# A nanobody against a bacterial ABC transporter

The target is a bacterial protein annotated as an ABC transporter, and the chain shown may be only one domain of it. The site is a surface where short helices and their connecting loops lie beside the strands of a sheet.

Target sequence: MQYQLVLQVPADSLEGFDALLEFEDRLISELAGAGDVDGHDFGSGEINFFIITANPNLAFERCVDLLSHVGLLHHVVAAYRSLNSDEYSVVWPKTFHGEFNVA

Starting nanobody, a VHH of 116 residues: QVQLQESGGGLVQAGGSLRLSCAASGNTSSIGAMGWYRQAPGKEREFVAGIYGDAPLYADSVKGRFTISRDNAKNTVYLQMNSLKPEDTAVYYCAALASGELEIYWGQGTQVTVSS

The predicted pose of the binder on its target:
Amino acid sequence: MQYQLVLQVPADSLEGFDALLEFEDRLISELAGAGDVDGHDFGSGEINFFIITANPNLAFERCVDLLSHVGLLHHVVAAYRSLNSDEYSVVWPKTFHGEFNVA
Amino acid sequence: QVQLQESGGGLVQAGGSLRLSCAASGNTSSIGAMGWYRQAPGKEREFVAGIYGDAPLYADSVKGRFTISRDNAKNTVYLQMNSLKPEDTAVYYCAALASGELEIYWGQGTQVTVSS
């Protein structure tokens, strides 16, 4: 079964288009077969990075060191859905409350 | 492909204002972010301002002086530059990033010269 994992960050957390693309390139490297980066999109005040994976928890675990290194771990919301569903389950942060949406 | 065309550059005295425009043409339907970079002689190109979806973002050096806006119906982004300083002198480049693409589209650049 395939899932969509979303890494959602504030738009102002990656200054410039080059920082965004560099981060996306790093995601591709860090995932190394645990998922495929499916691209990015822009919401209302957010940047969304999409990862297609059979194991969204493992895929997120592969991203933690990168997120920490670039200072995003305390700003990111990570959530996944089955490709057959539009309902998201939040993986991170553990204190998340409310609804997760991709705009 | 996407083509970007800047306009509105020129010579202005310090303290003055200019408004830059950048019109996008071609396959524009997926453009998710547009913005401005600048490059002064002998320096690297640097981010100035961008609109990510509908959210503006500014470099610290221009906050409070520059305002970015976007007209989605015209696929055009604007940069209102107020309280210009000689250090704002540069070639200003329009930039665009389409959702899901790994490359930045660049305009040809427009010269802004601020005299003291």

The structures and changes in binding described here all come from computation, with no bench measurement behind them. Numbering runs sequentially along each chain and follows no antibody scheme.

In the starting model, all three CDRs and part of the framework meet the target. Its helical side offers Phe17, Leu20 and Leu21, with acidic residues nearby, and its strands offer His40, Phe42 and Ile47. Edited residues always belong to the nanobody, and each variant is compared with the baseline, the best design up to that point.

## CDR3 and the acidic helix

The first variant changes Gly100 to Asn and Leu102 to Arg. Gly100 hydrogen-bonds through its backbone to target His40, while Leu102 only grazes target Leu21 and Glu24. The pair comes out ahead in the prediction and becomes the baseline. Asn100 keeps the backbone pairing with His40, and Arg102 lies against Glu24 and forms a salt bridge with target Asp25. A positive charge beside these carboxylates is a plausible source of the gain, though the edits are not separated.

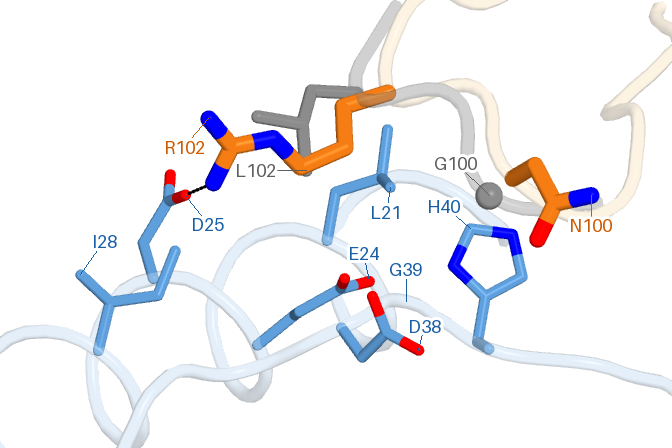
Leu102 to Arg and Gly100 to Asn near target Glu24, Asp25 and His40, with old side chains in gray, new ones in orange and target residues in blue. Each close-up shows one of several predicted models, with close polar atoms joined by dashes; the text counts only contacts that most of the models share.

## CDR1 and CDR2 around target Phe17

Next comes Gly35 to Val, where the glycine scarcely reaches target Phe17. The edit is predicted to be neutral and is not kept. Valine does meet the ring, but nanobody Tyr37 loses its hydrogen bond to target Asp18 and nanobody Leu97 leaves target Leu21, so gains and losses may cancel.

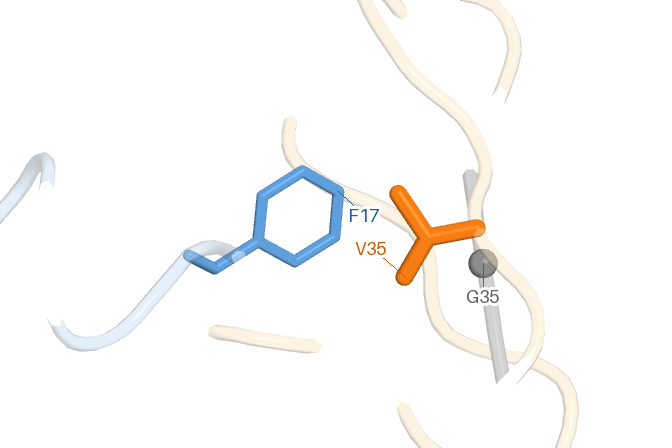
Gly35 to Val beside target Phe17.

Another variant combines Gly35 to Val with Leu57 to Ile, whose leucine rests on target Asp12 and Glu15. Together they are expected to enhance affinity, and both enter the baseline. Val35 again meets Phe17, while Ile57 sits against target Ala11 and Asp12. Since valine alone makes no clear difference, the gain probably comes from the branched isoleucine fitting near Ala11, or from the combination.

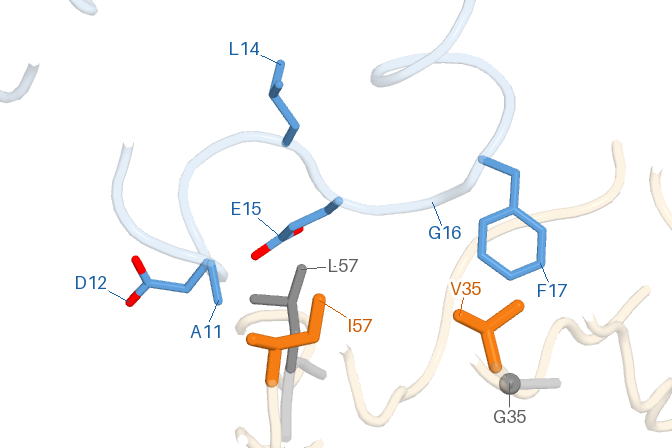
Leu57 to Ile and Gly35 to Val, with target Ala11, Asp12, Glu15 and Phe17.

Ile57 to Arg then puts a charge at that contact with target Ala11 and Asp12. This variant falls far behind in the prediction, and isoleucine stays. Arginine touches Asp12 without forming a salt bridge, gives up Ala11 and hydrogen-bonds to the backbone of target Gly45. Nanobody Tyr52 also loses its contacts with target Leu14 and Phe17, suggesting that the long side chain unsettles its neighbour.

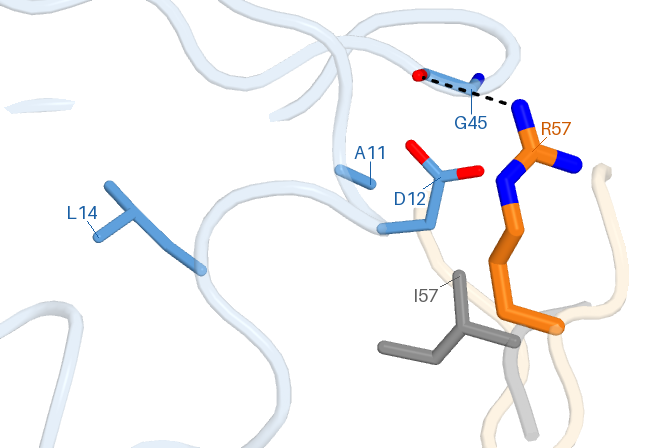
Ile57 to Arg among target Ala11, Asp12, Leu14 and Gly45.

Tyr52 to Leu alters a residue that lies against target Ala11, Phe17, Phe42 and Ile47 and hydrogen-bonds to the backbone of target Leu14 and Gly16. The edit is predicted to be strongly deleterious and is dropped. Leucine retains Ala11, Phe42 and Ile47 but loses Phe17 and the hydrogen bonds. Hydrophobicity alone seems insufficient in a pocket that the longer aromatic side chain spans.

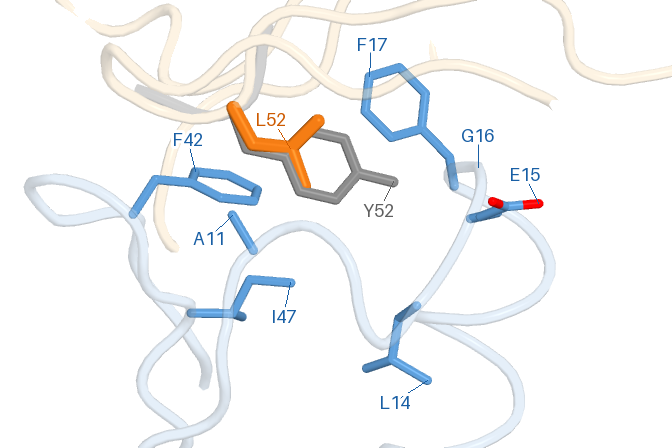
Tyr52 to Leu, with target Ala11, Leu14, Gly16, Phe17, Phe42 and Ile47.

Tyr52 to Arg is tried in the same pocket together with Asp54 to Asn, where the aspartate skims the target loop from Gly43 to Gly45. The variant comes out far behind in the prediction and is set aside. The model cannot place this nanobody reliably, so there are no new contacts to read. Burying a charge among nonpolar residues is a likely problem, although Asn54 may contribute.

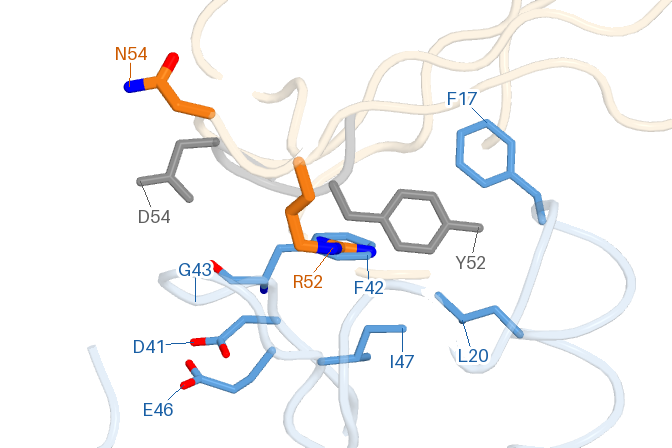
Tyr52 to Arg and Asp54 to Asn, laid onto the earlier design's pose near target Phe17, Phe42, Gly43 and Ile47.

## The base of CDR3 and its CDR2 neighbours

Ala96 to Pro changes a residue with only marginal contact to target Phe17. A large loss of affinity is expected, so alanine remains. Again no dependable binding geometry emerges. Proline restricts the backbone and removes an amide hydrogen, which could distort the strand leading into CDR3.

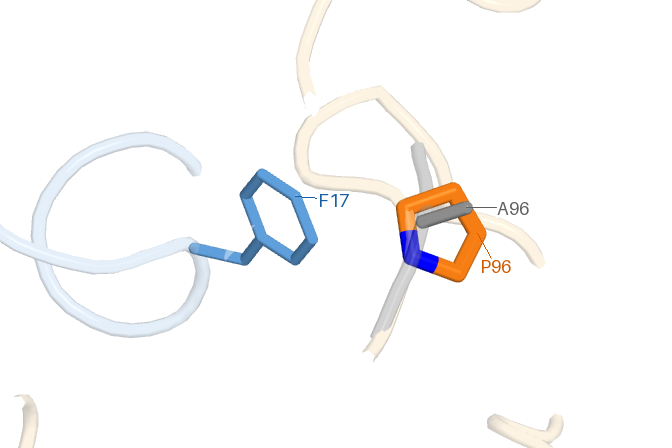
Ala96 to Pro, laid onto the earlier design's pose beside target Phe17.

Leu97 to Phe enlarges a side chain that rests on target Phe17. The variant comes out behind in the prediction and is not retained. The ring adds contacts with target Leu21 and His40, but the backbone hydrogen bonds from nanobody Asn100 and Glu101 to His40 give way to contacts from nanobody Ser99. The extra bulk may shift the loop, though the contacts alone do not establish the cost.

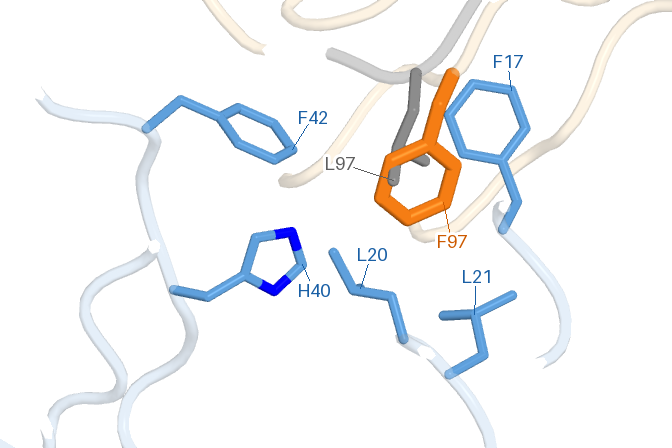
Leu97 to Phe, with target Phe17, Leu20, Leu21, His40 and Phe42.

The next variant makes Tyr52 to Phe, in the pocket between target Ala11 and Phe42, and Asn100 to Tyr, where asparagine bonds to the backbone of target His40. The prediction is about level, leaving the baseline unchanged. Phe52 keeps the nonpolar contacts but has no hydroxyl for target Leu14 and Gly16. Tyr100 preserves the backbone pairing and reaches target Asp38, Gly39 and Phe50. Either the hydroxyl matters little or the new contacts compensate for it.

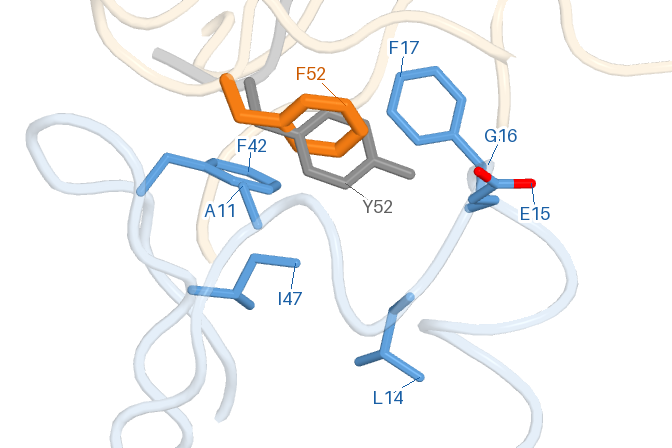
Tyr52 to Phe, with target Ala11, Leu14, Gly16, Phe17, Phe42 and Ile47.

Tyr58 to Phe removes the hydroxyl from a residue that just brushes target Glu15. No real change in affinity is expected, and tyrosine stays. Phenylalanine is equally peripheral, so this hydroxyl appears to add little.

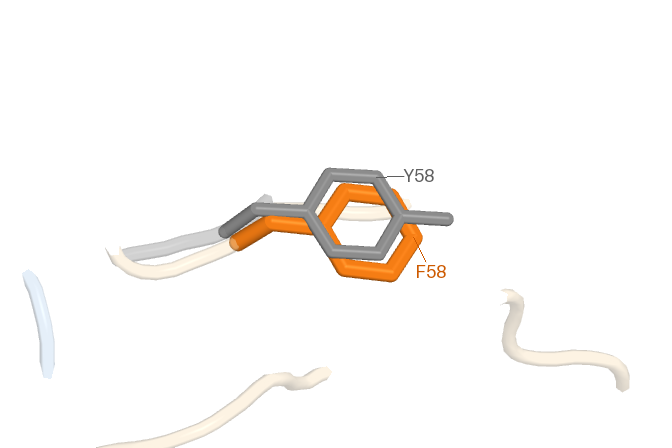
Tyr58 to Phe, with no target residue close enough to be drawn.

Leu97 to Val shortens the side chain lying against target Phe17. It is predicted to be highly deleterious and is discarded. Valine still meets Phe17 and also touches target Phe42, while nanobody Tyr37 loses its bond to target Asp18. These changes hardly explain so large a drop. With both a larger and a smaller residue trailing, leucine's shape probably matters.

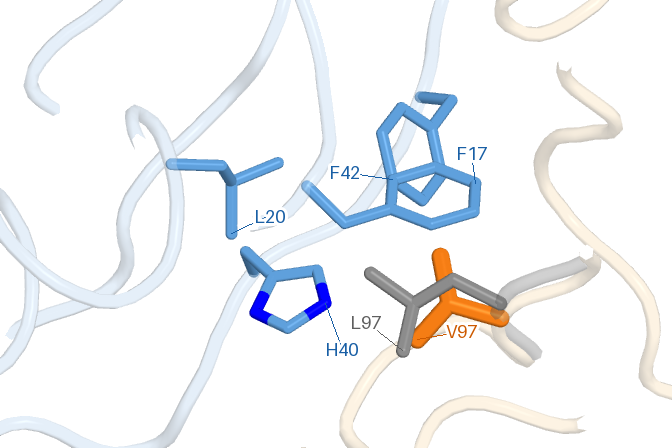
Leu97 to Val, with target Phe17, Leu20, His40 and Phe42.

Val35 to Ala and Tyr52 to Asp together change side chains that both bear on target Phe17. The result lies far behind in the prediction, and neither edit is kept. Ala35 still touches Phe17, but Asp52 retains only target Ala11 and Phe42. A short carboxylate would suit this nonpolar pocket poorly, though the valine's loss may share the blame.

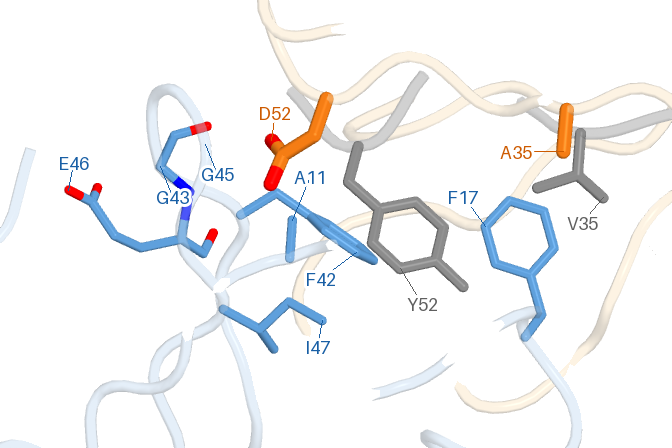
Tyr52 to Asp and Val35 to Ala, with target Ala11, Phe17, Phe42 and Ile47.

Ala98 to Asn changes a residue at the fringe of target His40. It is predicted to be beneficial and joins the baseline. Asn98 itself makes no stable contact with the target. Nanobody Ser99 takes over at His40 from Asn100 and Glu101, and nanobody Tyr37 gains contact with target Gly16. An effect on loop shape is possible, but a similar handover accompanies Leu97 to Phe, so that switch alone cannot explain the gain.

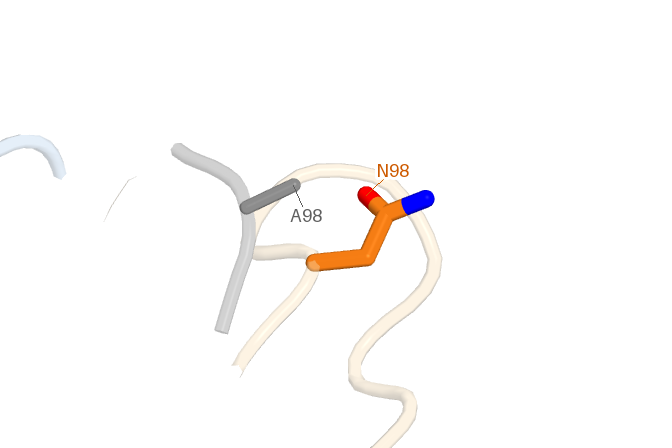
Ala98 to Asn, with no target residue near enough to be drawn.

## Around target Phe42 and the rim of the site

Ala33 to Phe is paired with Gly53 to Leu. The alanine sits against target Phe17 and Phe42, and the glycine lightly contacts Phe42. The pair is expected to reduce affinity sharply and is dropped. Phe33 adds target Leu20 and Leu53 meets target Gly43, but nanobody Tyr52 loses Phe17 and nanobody Tyr37 loses target Gly16. Crowding by either new side chain could be responsible.

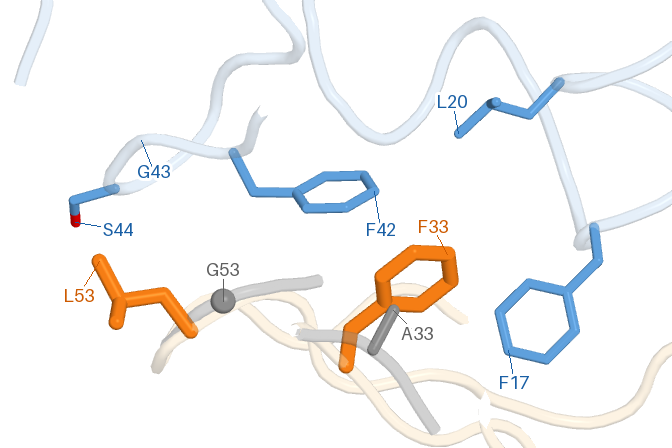
Ala33 to Phe and Gly53 to Leu, with target Phe17, Leu20, Phe42 and Gly43.

Ala33 to Gln changes only the residue tucked against target Phe17 and Phe42. It comes out behind in the prediction, so alanine stays. Glutamine touches the same rings without gaining a hydrogen bond to the target, and nanobody Tyr37 again leaves target Gly16. The space probably suits something small and nonpolar.

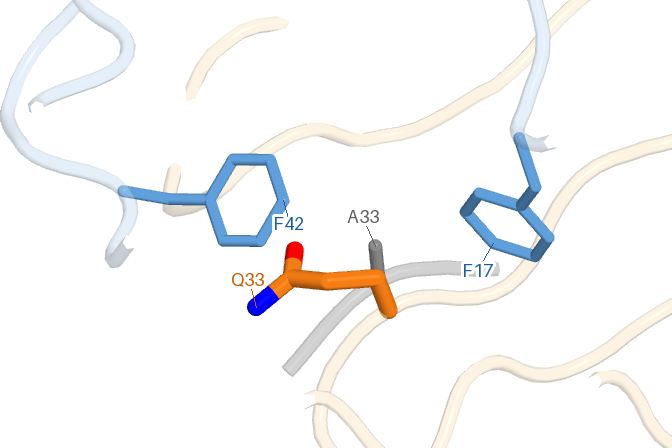
Ala33 to Gln beside target Phe17 and Phe42.

Tyr58 to Trp, at the edge of target Glu15, is combined with Arg102 to Leu. In the baseline, that arginine rests on target Leu21 and forms salt bridges with target Glu24 and Asp25. The variant is predicted to be severely deleterious and is not adopted. Trp58 remains peripheral, while Leu102 only grazes Leu21 and Glu24. Losing the charge pairing is the likelier cause, although tryptophan is not tested alone.

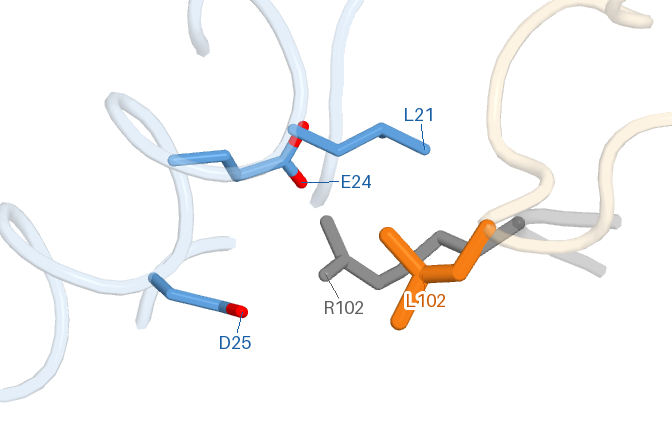
Arg102 to Leu, with target Leu21, Glu24 and Asp25.

Gly53 to Arg, beside target Phe42, comes with Arg102 to Gln at the same acidic patch. Reduced affinity is expected, and the baseline stands. Gln102 keeps target Leu21 and hydrogen-bonds to target Glu24 but cannot form salt bridges. Arg53 contacts target Phe42 and Gly43 and bonds to the backbone of target Phe42 and Ala103, yet nanobody Tyr52 loses target Phe17. Both edits could carry a cost.

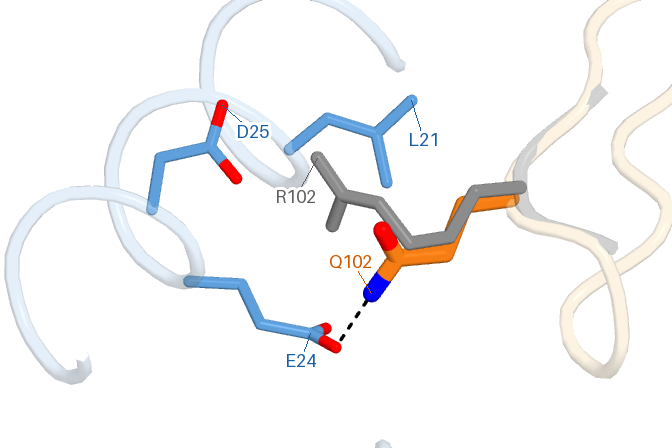
Arg102 to Gln, with target Leu21, Glu24 and Asp25.

Gly53 to Val alone adds a side chain where glycine just reaches target Phe42. This variant trails in the prediction, and glycine is retained. Valine rests against Phe42, but nanobody Tyr52 loses target Phe17, as in every variant that replaces Gly53. A side chain here probably displaces the tyrosine or strains the CDR2 turn.

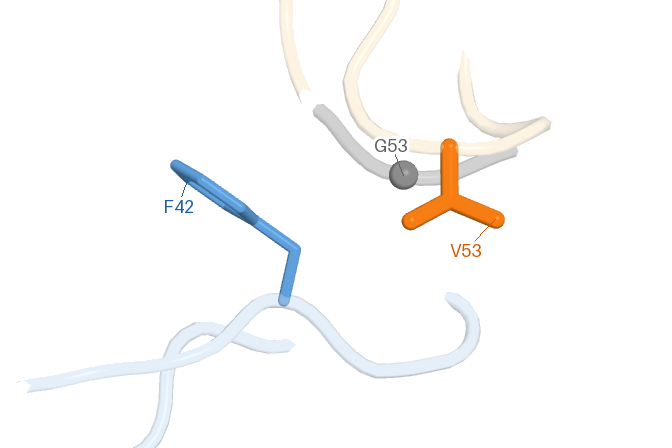
Gly53 to Val beside target Phe42.

Met34 to Arg is combined with Tyr52 to Phe. The methionine has only slight contact with target Phe17, whereas the tyrosine fills its pocket and now also reaches target Leu20. The variant lands far behind in the prediction and is not kept. Arg34 has no persistent target contact, Phe52 loses target Phe17, Leu20 and Ile47, and nanobody Phe47 leaves target Glu15 and Gly16. This methionine normally points into a nanobody's core, so a buried charge may disturb the fold. Phe52 is tolerated in an earlier combination, but the edits are not separated here.

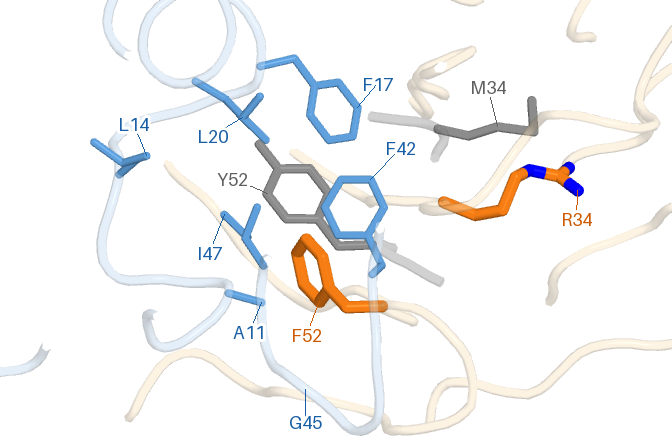
Tyr52 to Phe and Met34 to Arg, with target Ala11, Leu14, Phe17, Leu20, Phe42 and Ile47.

## What this target wants

The best design carries Gly35 to Val, Leu57 to Ile, Ala98 to Asn, Gly100 to Asn and Leu102 to Arg. It comes out far ahead of the start in the prediction, with a confidently modelled interface.

Final sequence: QVQLQESGGGLVQAGGSLRLSCAASGNTSSIGAMVWYRQAPGKEREFVAGIYGDAPIYADSVKGRFTISRDNAKNTVYLQMNSLKPEDTAVYYCAALNSNEREIYWGQGTQVTVSS

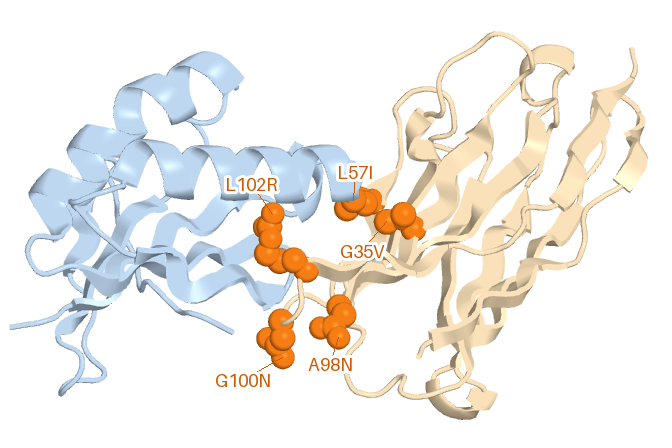
The whole final complex, with the target in pale blue, the nanobody in pale orange and side chains that differ from the start as orange spheres.

The predictions favor a close nonpolar fit around target Phe17, supplied by nanobody Ala33, Val35, Ala95, Leu97 and Ile104, with framework Tyr37 and Phe47 holding the target stretch from Glu15 to Asp18. Nanobody position 52 wants an aromatic ring between target Ala11, Phe17, Phe42 and Ile47, and tyrosine adds hydrogen bonds to the target backbone. Beside it, the preferred residues are glycine at 53 and the compact, nonpolar isoleucine at 57.

In CDR3, the predictions favor arginine at 102 facing target Glu24 and Asp25, and asparagine at 98 for reasons the contacts leave unclear, with Ser99 meeting target His40. They argue against extra bulk at 33 or 53, proline at 96, resizing Leu97, and charge at 52 or 57, and probably also at 34. Added contacts often accompany a lower predicted affinity here, so a new side chain is best judged by what it does to its neighbours as well as by what it touches.